The binder covers a mostly loop-built surface of a bacterial DUF2442 domain-containing protein, where glycines and hydrophobic side chains lie among acidic ones. The binder is an antibody Fv, with heavy and light chains each numbered sequentially. All structures and binding outcomes here are computed predictions, not measurements.

Target sequence: MILHVTDAKHLQDYQIWLKFNDDAEGVVDLSKELWGGMFEPLKDLSLFSQVKLDTELDTIVWPNGADLAPEFLHELLQQSQGTQHV

Starting design: VH: QVQLVQSGAEVKKPGASVKVSCKASGYTKHRLVINWVRQATGQGLEWMGWINIKSGYKGYAQKFQGRVTMTRNTSISTAYMELSSLRSEDTAVYYCARENYLTGSSTLDYWGQGTTVTVSS VL: QSVLTQPPSVSAAPGQKVTISCSGSSSIGEDWRVSWYQQLPGTAPKLLIYDNKRASSGIPDRFSGSKSGTSATLGITGLQTGDEADYYCGTWVSSPNSEHVFGGGTKLTVL

Predicted starting complex, target first:
């Protein structure tokens, strides 16, 4: 199954609620993931809060063109829910 | 598979400019951010800046502010780096490298073959 | 003034283990993320390790990374003559400026 983000909502600070096409859903915290040239400006919450679902890319995007892979976001969700096991 | 193919070697005189291209092939619909890194013979890696091919957003290393211009052509997935007022110490191999899309961190996972720029009088 | 400091060279015999250090300045903090790059002679750099994990399954498991505080270490076991290369650590620094930085590089010689 190819993972898609199917719904997204900025909550507060660097937290985003996400839903995937495998019915997984929950909150991820991106505060530690804003590294790199495109992501550095997103530390400004006024820009970060403008995140939206892009149905062409099937993931979240920001106005500066930053996006994150659904697989990466899904892994972060699993880590926050304590389901990360070998 | 993403591949980065750079333009050919350049020989320039001091005071001239050089423009190096970096074409990405195998591109998907995900973001494509190209970093430029140079290396003089026998020296270390020196980061110059980055550009998002889709949005045109960019950031330059402070050392190159005022001499470097990074541009792109989105329709052909190509980034450009232009360095002006060339000096002999700008003689180096210039690499483009892609930021890793899948890790959420700014690591450089695919590198072009390099473009040798020689500045001599 | 280097943000990341590496020894200029290390050497060891085939089959042995070597480590390459990358020391961050105190301003780097403890939450920084390290990447390691291998540059074989005459070639472009290649990503080996990011955030202490091998970059791909094509990277031999004898390459490993670790980080403690502001210091990071690349480990190479079972040294082969083909491992002779320059090795760079790198990171993204948010303060005082938002820039990607590399260590000065370490030349590994396999004797």

Each mutant is made from and compared with the working design, the best so far.

## Mutant 1: heavy W50S, light R33G

Heavy Trp50 rests against target Gly37 and Met38. Light Arg33 hydrogen-bonds to the backbone of target Lys32 and forms a salt bridge with Glu33. With serine and glycine in their places, predicted affinity is far lower, and no reliable pose emerges. Lost packing, lost charge pairing or both could be responsible.

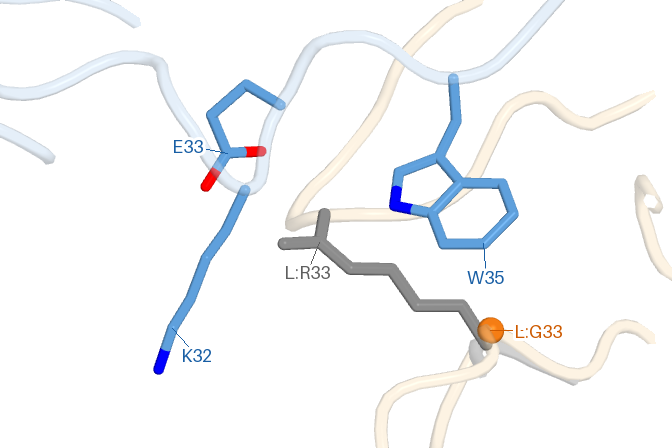
Light R33G is laid onto the earlier pose, with the old side chain gray, the new residue orange, and target Lys32, Glu33 and Trp35 blue. Only one of the repeated predictions is pictured each time, with dashes for its possible hydrogen bonds; only those that persist from model to model count as bonds in the text.

## Mutant 2: heavy N52F, light R33Y

Aromatic rings replace heavy Asn52, which touches target Met38, and light Arg33, the partner of target Lys32 and Glu33. This mutant is predicted to bind far worse and cannot be placed with confidence. Phenylalanine may fit poorly, and tyrosine cannot form a salt bridge, but the effects are inseparable.

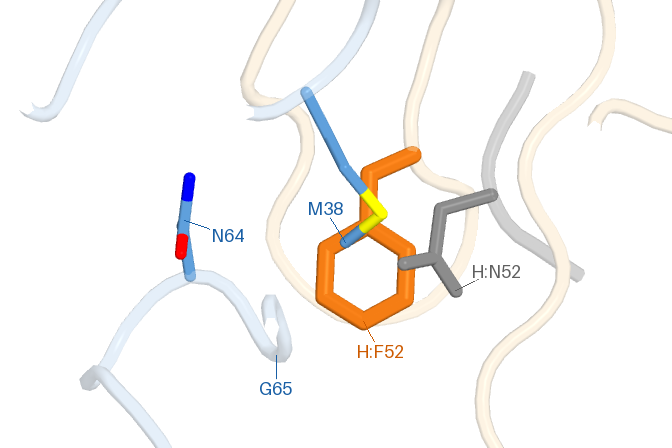
Heavy N52F is shown with target Met38, Asn64 and Gly65.

## Mutant 3: heavy K29F, light S94Q

Heavy Lys29 hydrogen-bonds to the backbone of target Glu56, lies against Leu57 and pairs with Asp58, while light Ser94 hydrogen-bonds to target Glu40. Changing them to phenylalanine and glutamine leaves predicted affinity much lower. The pose is uncertain, and either edit may have broken useful polar contacts.

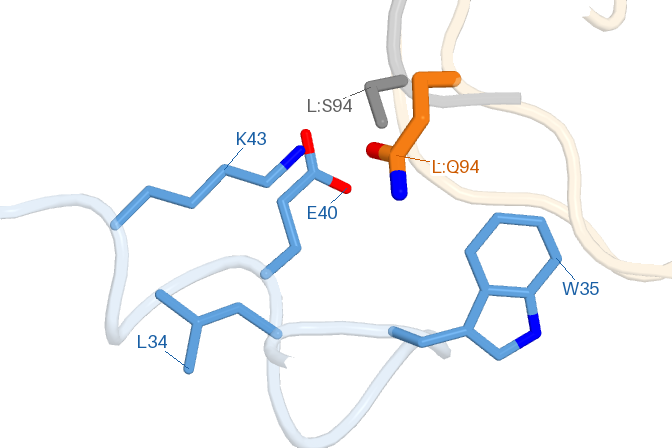
Light S94Q appears beside target Leu34, Trp35, Glu40 and Lys43.

## Mutant 4: light W92L

Leucine replaces light Trp92, which lies across target Trp35, Gly36 and Gly37. The mutant is predicted to bind far worse, with no dependable pose. Glycines leave their backbone exposed, and a broad, flat ring probably covers it better than a branched side chain does.

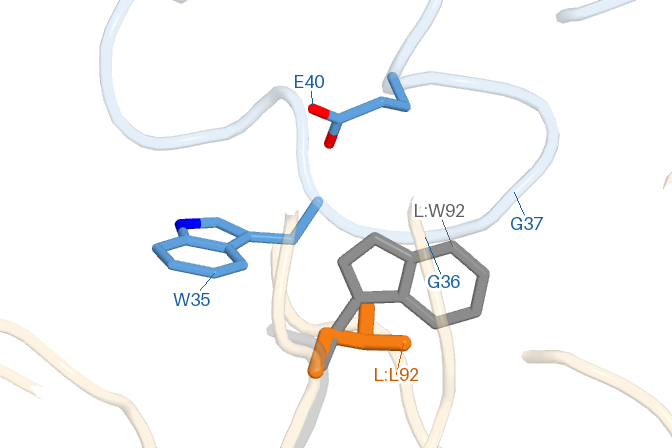
Light W92L is overlaid on the earlier pose near target Trp35, Gly36, Gly37 and Glu40.

## Mutant 5: heavy N100G

Heavy Asn100, in CDR-H3, has no steady contact with the target. With glycine there, predicted affinity is far higher, and this mutant becomes the working design.

The glycine makes no steady contact either, but other residues in its loop now do. Heavy Tyr101 hydrogen-bonds to the backbone of target Ala69, and heavy Ser105 bonds to the backbone of target Trp35 and touches Phe39. Glycine allows backbone angles that are difficult for other residues, so it may let the loop settle against the target.

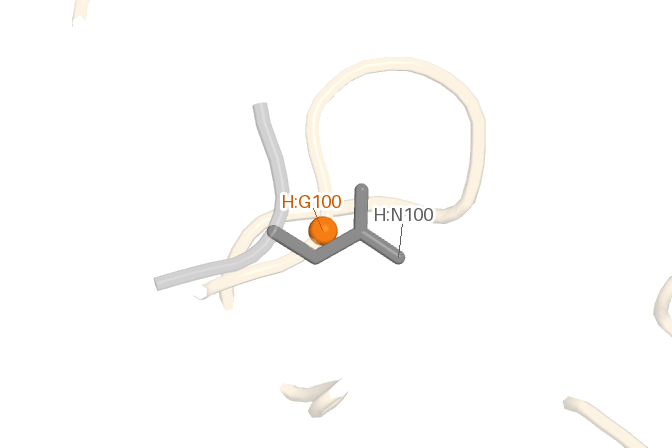
Heavy N100G is shown with no target residue close enough to draw.

## Mutant 6: heavy H30I

Heavy His30, which leans on target Leu57 in the working design, becomes isoleucine. Predicted affinity is lower. The isoleucine finds no lasting contact, suggesting that hydrophobic character is little help without the shape to meet the leucine.

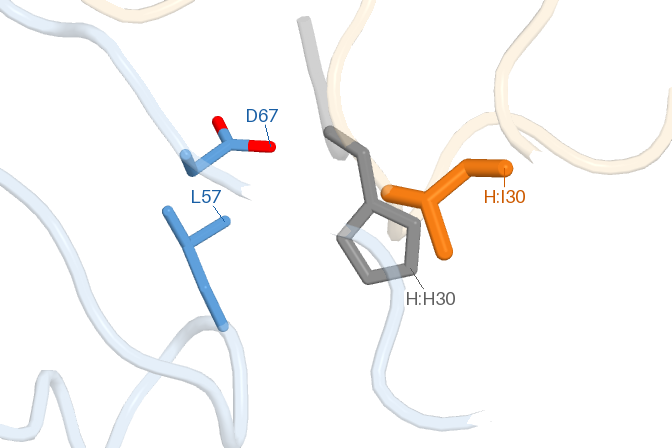
Heavy H30I is drawn with target Leu57 and Asp67.

## Mutant 7: heavy N52L

Leucine takes the place of heavy Asn52, against target Met38. Predicted affinity is about the same, and the edit is not kept. Leucine also touches Met38, so this contact apparently does not require an amide.

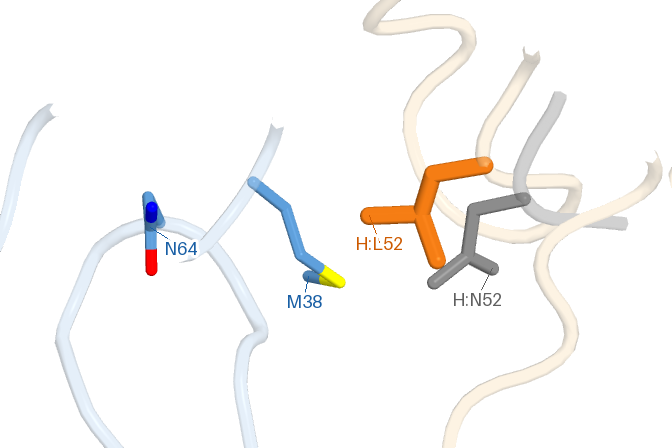
Heavy N52L appears with target Met38 and Asn64.

## Mutant 8: heavy R31E

This edit reverses the charge of heavy Arg31 in CDR-H1. The arginine rests on target Phe39 and holds Asp67 through a salt bridge and hydrogen bonds involving each residue's backbone. The mutant is predicted to bind far worse.

The glutamate only grazes target Met38, Asn64 and Gly65, and the pose shifts. Heavy Val33 and Glu99 gain contact with target Gly37, but heavy Trp50 and Asn52 leave target Met38, and heavy Tyr101 loses a hydrogen bond to target Asp67. Repulsion from that aspartate probably adds to the cost of removing arginine.

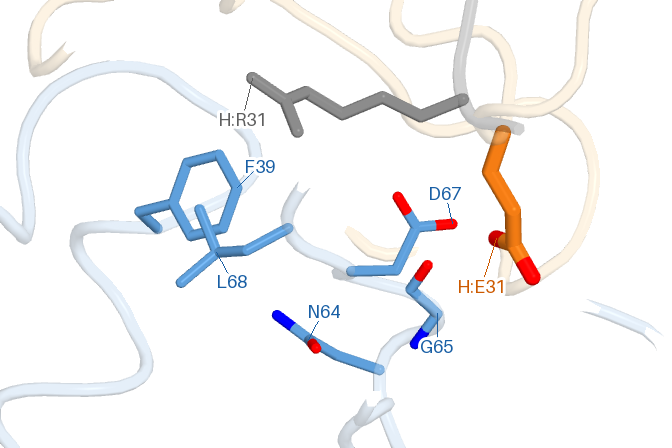
Heavy R31E is shown among target Phe39, Asn64, Gly65, Asp67 and Leu68.

## Mutant 9: heavy R31N

Neutral asparagine now replaces heavy Arg31 at target Phe39 and Asp67. Predicted affinity is much lower. The asparagine touches Asp67 and keeps a backbone hydrogen bond to it, but the salt bridge and Phe39 contact disappear, as do the bonds from heavy Tyr101 to target Asp67 and Ala69. The site seems to need arginine's reach and charge, beyond mere freedom from repulsion.

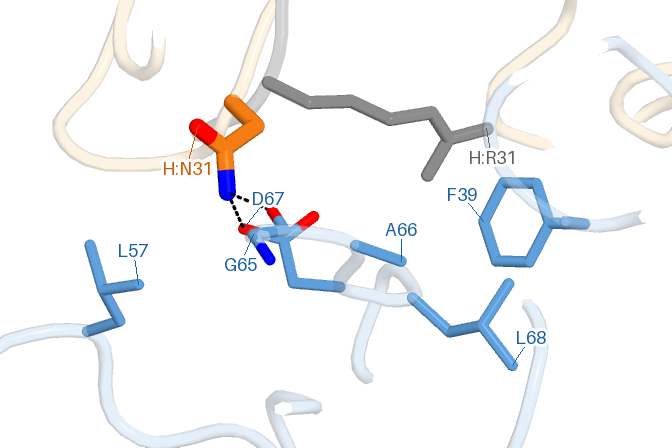
Heavy R31N is drawn with target residues including Phe39 and Asp67.

## Mutant 10: heavy N52D, heavy L108F

Heavy Asn52, against target Met38, becomes aspartate, and heavy Leu108, with no steady target contact, becomes phenylalanine. The mutant is predicted to bind better, and both edits join heavy N100G in the working design.

Heavy Asp52 still touches target Met38, and heavy Phe108 makes no steady contact. Elsewhere, light Ser98 gains a hydrogen bond to target Glu40, while heavy Ser105 leaves target Phe39 and light Asp31 loses a salt bridge to target Lys32. These contacts do not explain the gain, and neither edit can be credited alone.

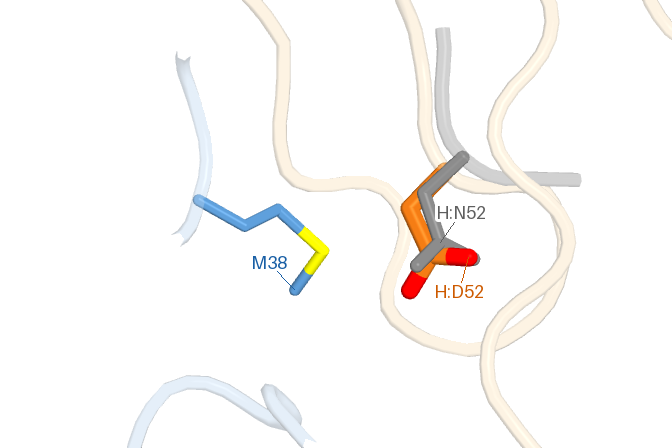
Heavy N52D appears beside target Met38.

## Mutant 11: heavy Y101I, light W92E

Heavy Tyr101 hydrogen-bonds to target Asp67 and lies along Asp67, Leu68 and Ala69. Light Trp92 covers target Trp35 through Gly37 and bonds to Glu40. With isoleucine and glutamate substituted, predicted affinity is far lower.

The isoleucine merely brushes target Ala69, and the glutamate retains only target Trp35 and Gly36. Hydrogen bonds from heavy Ser105 and light Ser94 also vanish. Losing either ring could be costly, as could placing an acid near target Glu40.

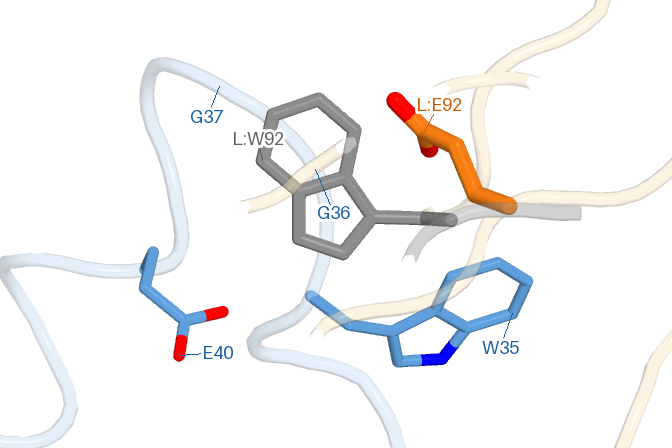
Light W92E is shown with target Trp35, Gly36, Gly37 and Glu40.

## Mutant 12: light W92T

Threonine replaces light Trp92 over target Trp35, Gly36, Gly37 and Glu40. This mutant is predicted to bind worse. Threonine reaches only Trp35, and heavy Arg31 loses its salt bridge, although light Asp31 regains its own. A small side chain presumably cannot span the glycines, but why threonine costs less than leucine did in the starting design is unclear.

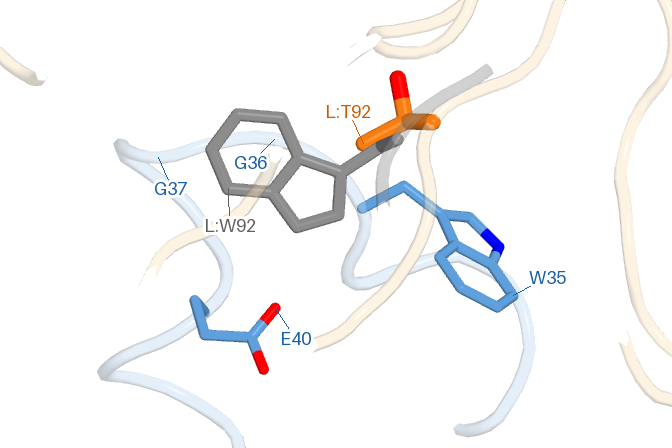
Light W92T is drawn against target Trp35, Gly36, Gly37 and Glu40.

## Mutant 13: heavy K29L, heavy R31Y

Heavy Lys29, now only skimming target Glu56 and Leu57, becomes leucine. Heavy Arg31, engaged with target Met38, Phe39 and Asp67, becomes tyrosine. Predicted affinity is much lower. The leucine has no stable contact, and the tyrosine keeps only Met38. Losing the hold on Asp67 is a likely cause, given the earlier arginine edits, though heavy K29L may contribute.

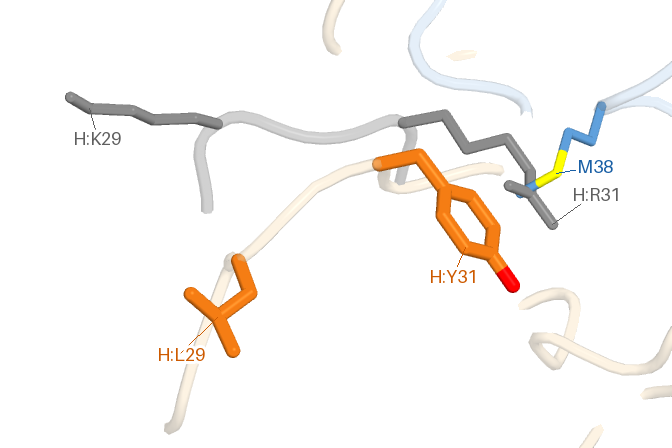
Heavy R31Y and K29L appear with target Met38, the old binder laid onto the new pose.

## Mutant 14: heavy R31N, light S98R

Asparagine replaces heavy Arg31 at target Met38, Phe39 and Asp67, while arginine replaces light Ser98, which hydrogen-bonds to target Glu40. The mutant is predicted to bind far worse.

Heavy Asn31 bonds only to the backbone of target Gly65 and Asp67. Salt bridges form between light Arg98 and target Glu40 and between heavy Lys29 and target Asp58, yet they apparently cannot make up for the missing heavy Arg31.

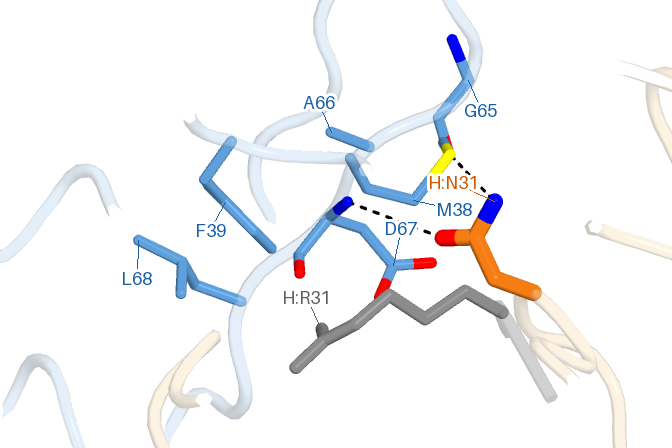
Heavy R31N is shown with target Met38, Phe39 and Gly65 through Leu68.

## Mutant 15: heavy Y101K

Heavy Tyr101, which bonds to target Asp67 and lies along Asp67 through Ala69, becomes lysine. Predicted affinity is far lower. The lysine hardly reaches Ala69 and forms no salt bridge with Asp67. The ring and hydroxyl probably provide a fit that positive charge alone cannot replace.

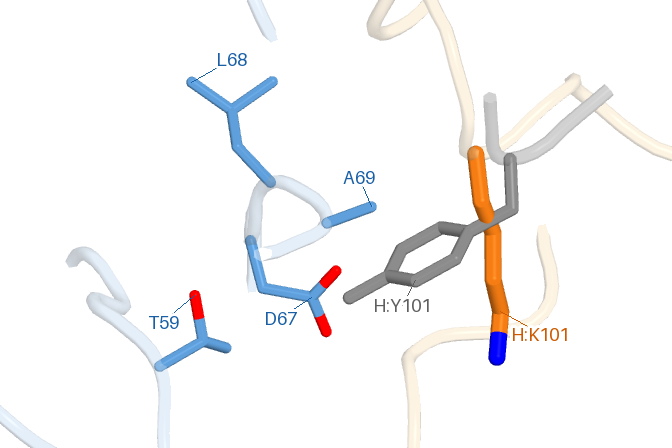
Heavy Y101K appears with target Thr59, Asp67, Leu68 and Ala69.

## Mutant 16: heavy R31L

Leucine replaces heavy Arg31 against target Met38, Phe39 and Asp67. The mutant is predicted to bind much worse. Leucine contacts target Met38, Gly65 and Ala66 but misses Phe39 and Asp67. Although heavy His30 picks up a hydrogen bond to target Asp67, hydrophobic packing seems a poor substitute for arginine's long, charged side chain.

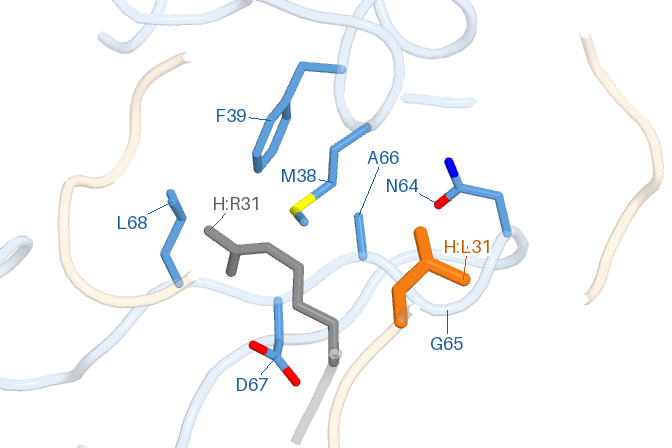
Heavy R31L is drawn with target Met38, Phe39 and Asn64 through Leu68.

## The final design

The best design overall is mutant 10, which carries heavy N52D, N100G and L108F. It is predicted to bind far better than the starting design, and its interface is modelled with confidence.

Final sequence: VH: QVQLVQSGAEVKKPGASVKVSCKASGYTKHRLVINWVRQATGQGLEWMGWIDIKSGYKGYAQKFQGRVTMTRNTSISTAYMELSSLRSEDTAVYYCAREGYLTGSSTFDYWGQGTTVTVSS VL: QSVLTQPPSVSAAPGQKVTISCSGSSSIGEDWRVSWYQQLPGTAPKLLIYDNKRASSGIPDRFSGSKSGTSATLGITGLQTGDEADYYCGTWVSSPNSEHVFGGGTKLTVL

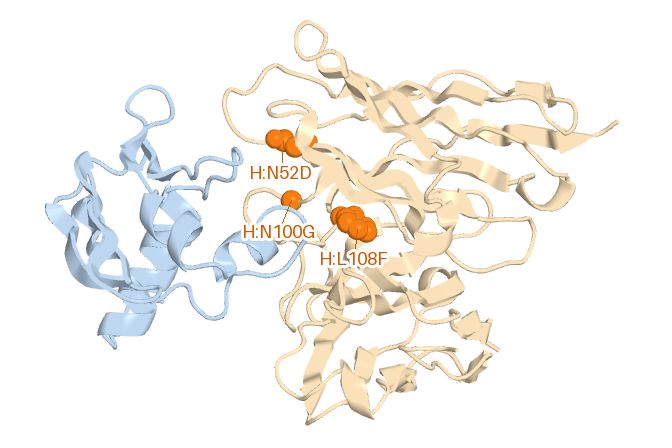
The whole final complex shows the target in pale blue and the binder in pale orange, with side chains that differ from the start as orange spheres.

## What this target wants

The predictions favor arginine at heavy 31, where it lies against target Met38 and Phe39 and pairs with Asp67. They also favor tyrosine at heavy 101, along target Asp67 through Ala69, and tryptophan at light 92, across target Trp35 through Gly37. Each combines packing with polar bonding. Glycine is favored at heavy 100, probably because it helps its loop reach the target.

Around this core, heavy Trp50 covers target Gly37 and Met38, light Arg33 pairs with target Glu33, and light Ser94 and Ser98 bond to target Glu40. These were changed only in paired edits, so their individual worth is uncertain. Heavy 52 accepts asparagine or leucine, and aspartate there is favored together with heavy Phe108.

The predictions argue against shortening, neutralizing or reversing the charge of heavy Arg31, removing the rings at heavy 101 and light 92, or trading heavy His30 for isoleucine. New salt bridges elsewhere do not restore predicted affinity in the mutants that lose a core side chain.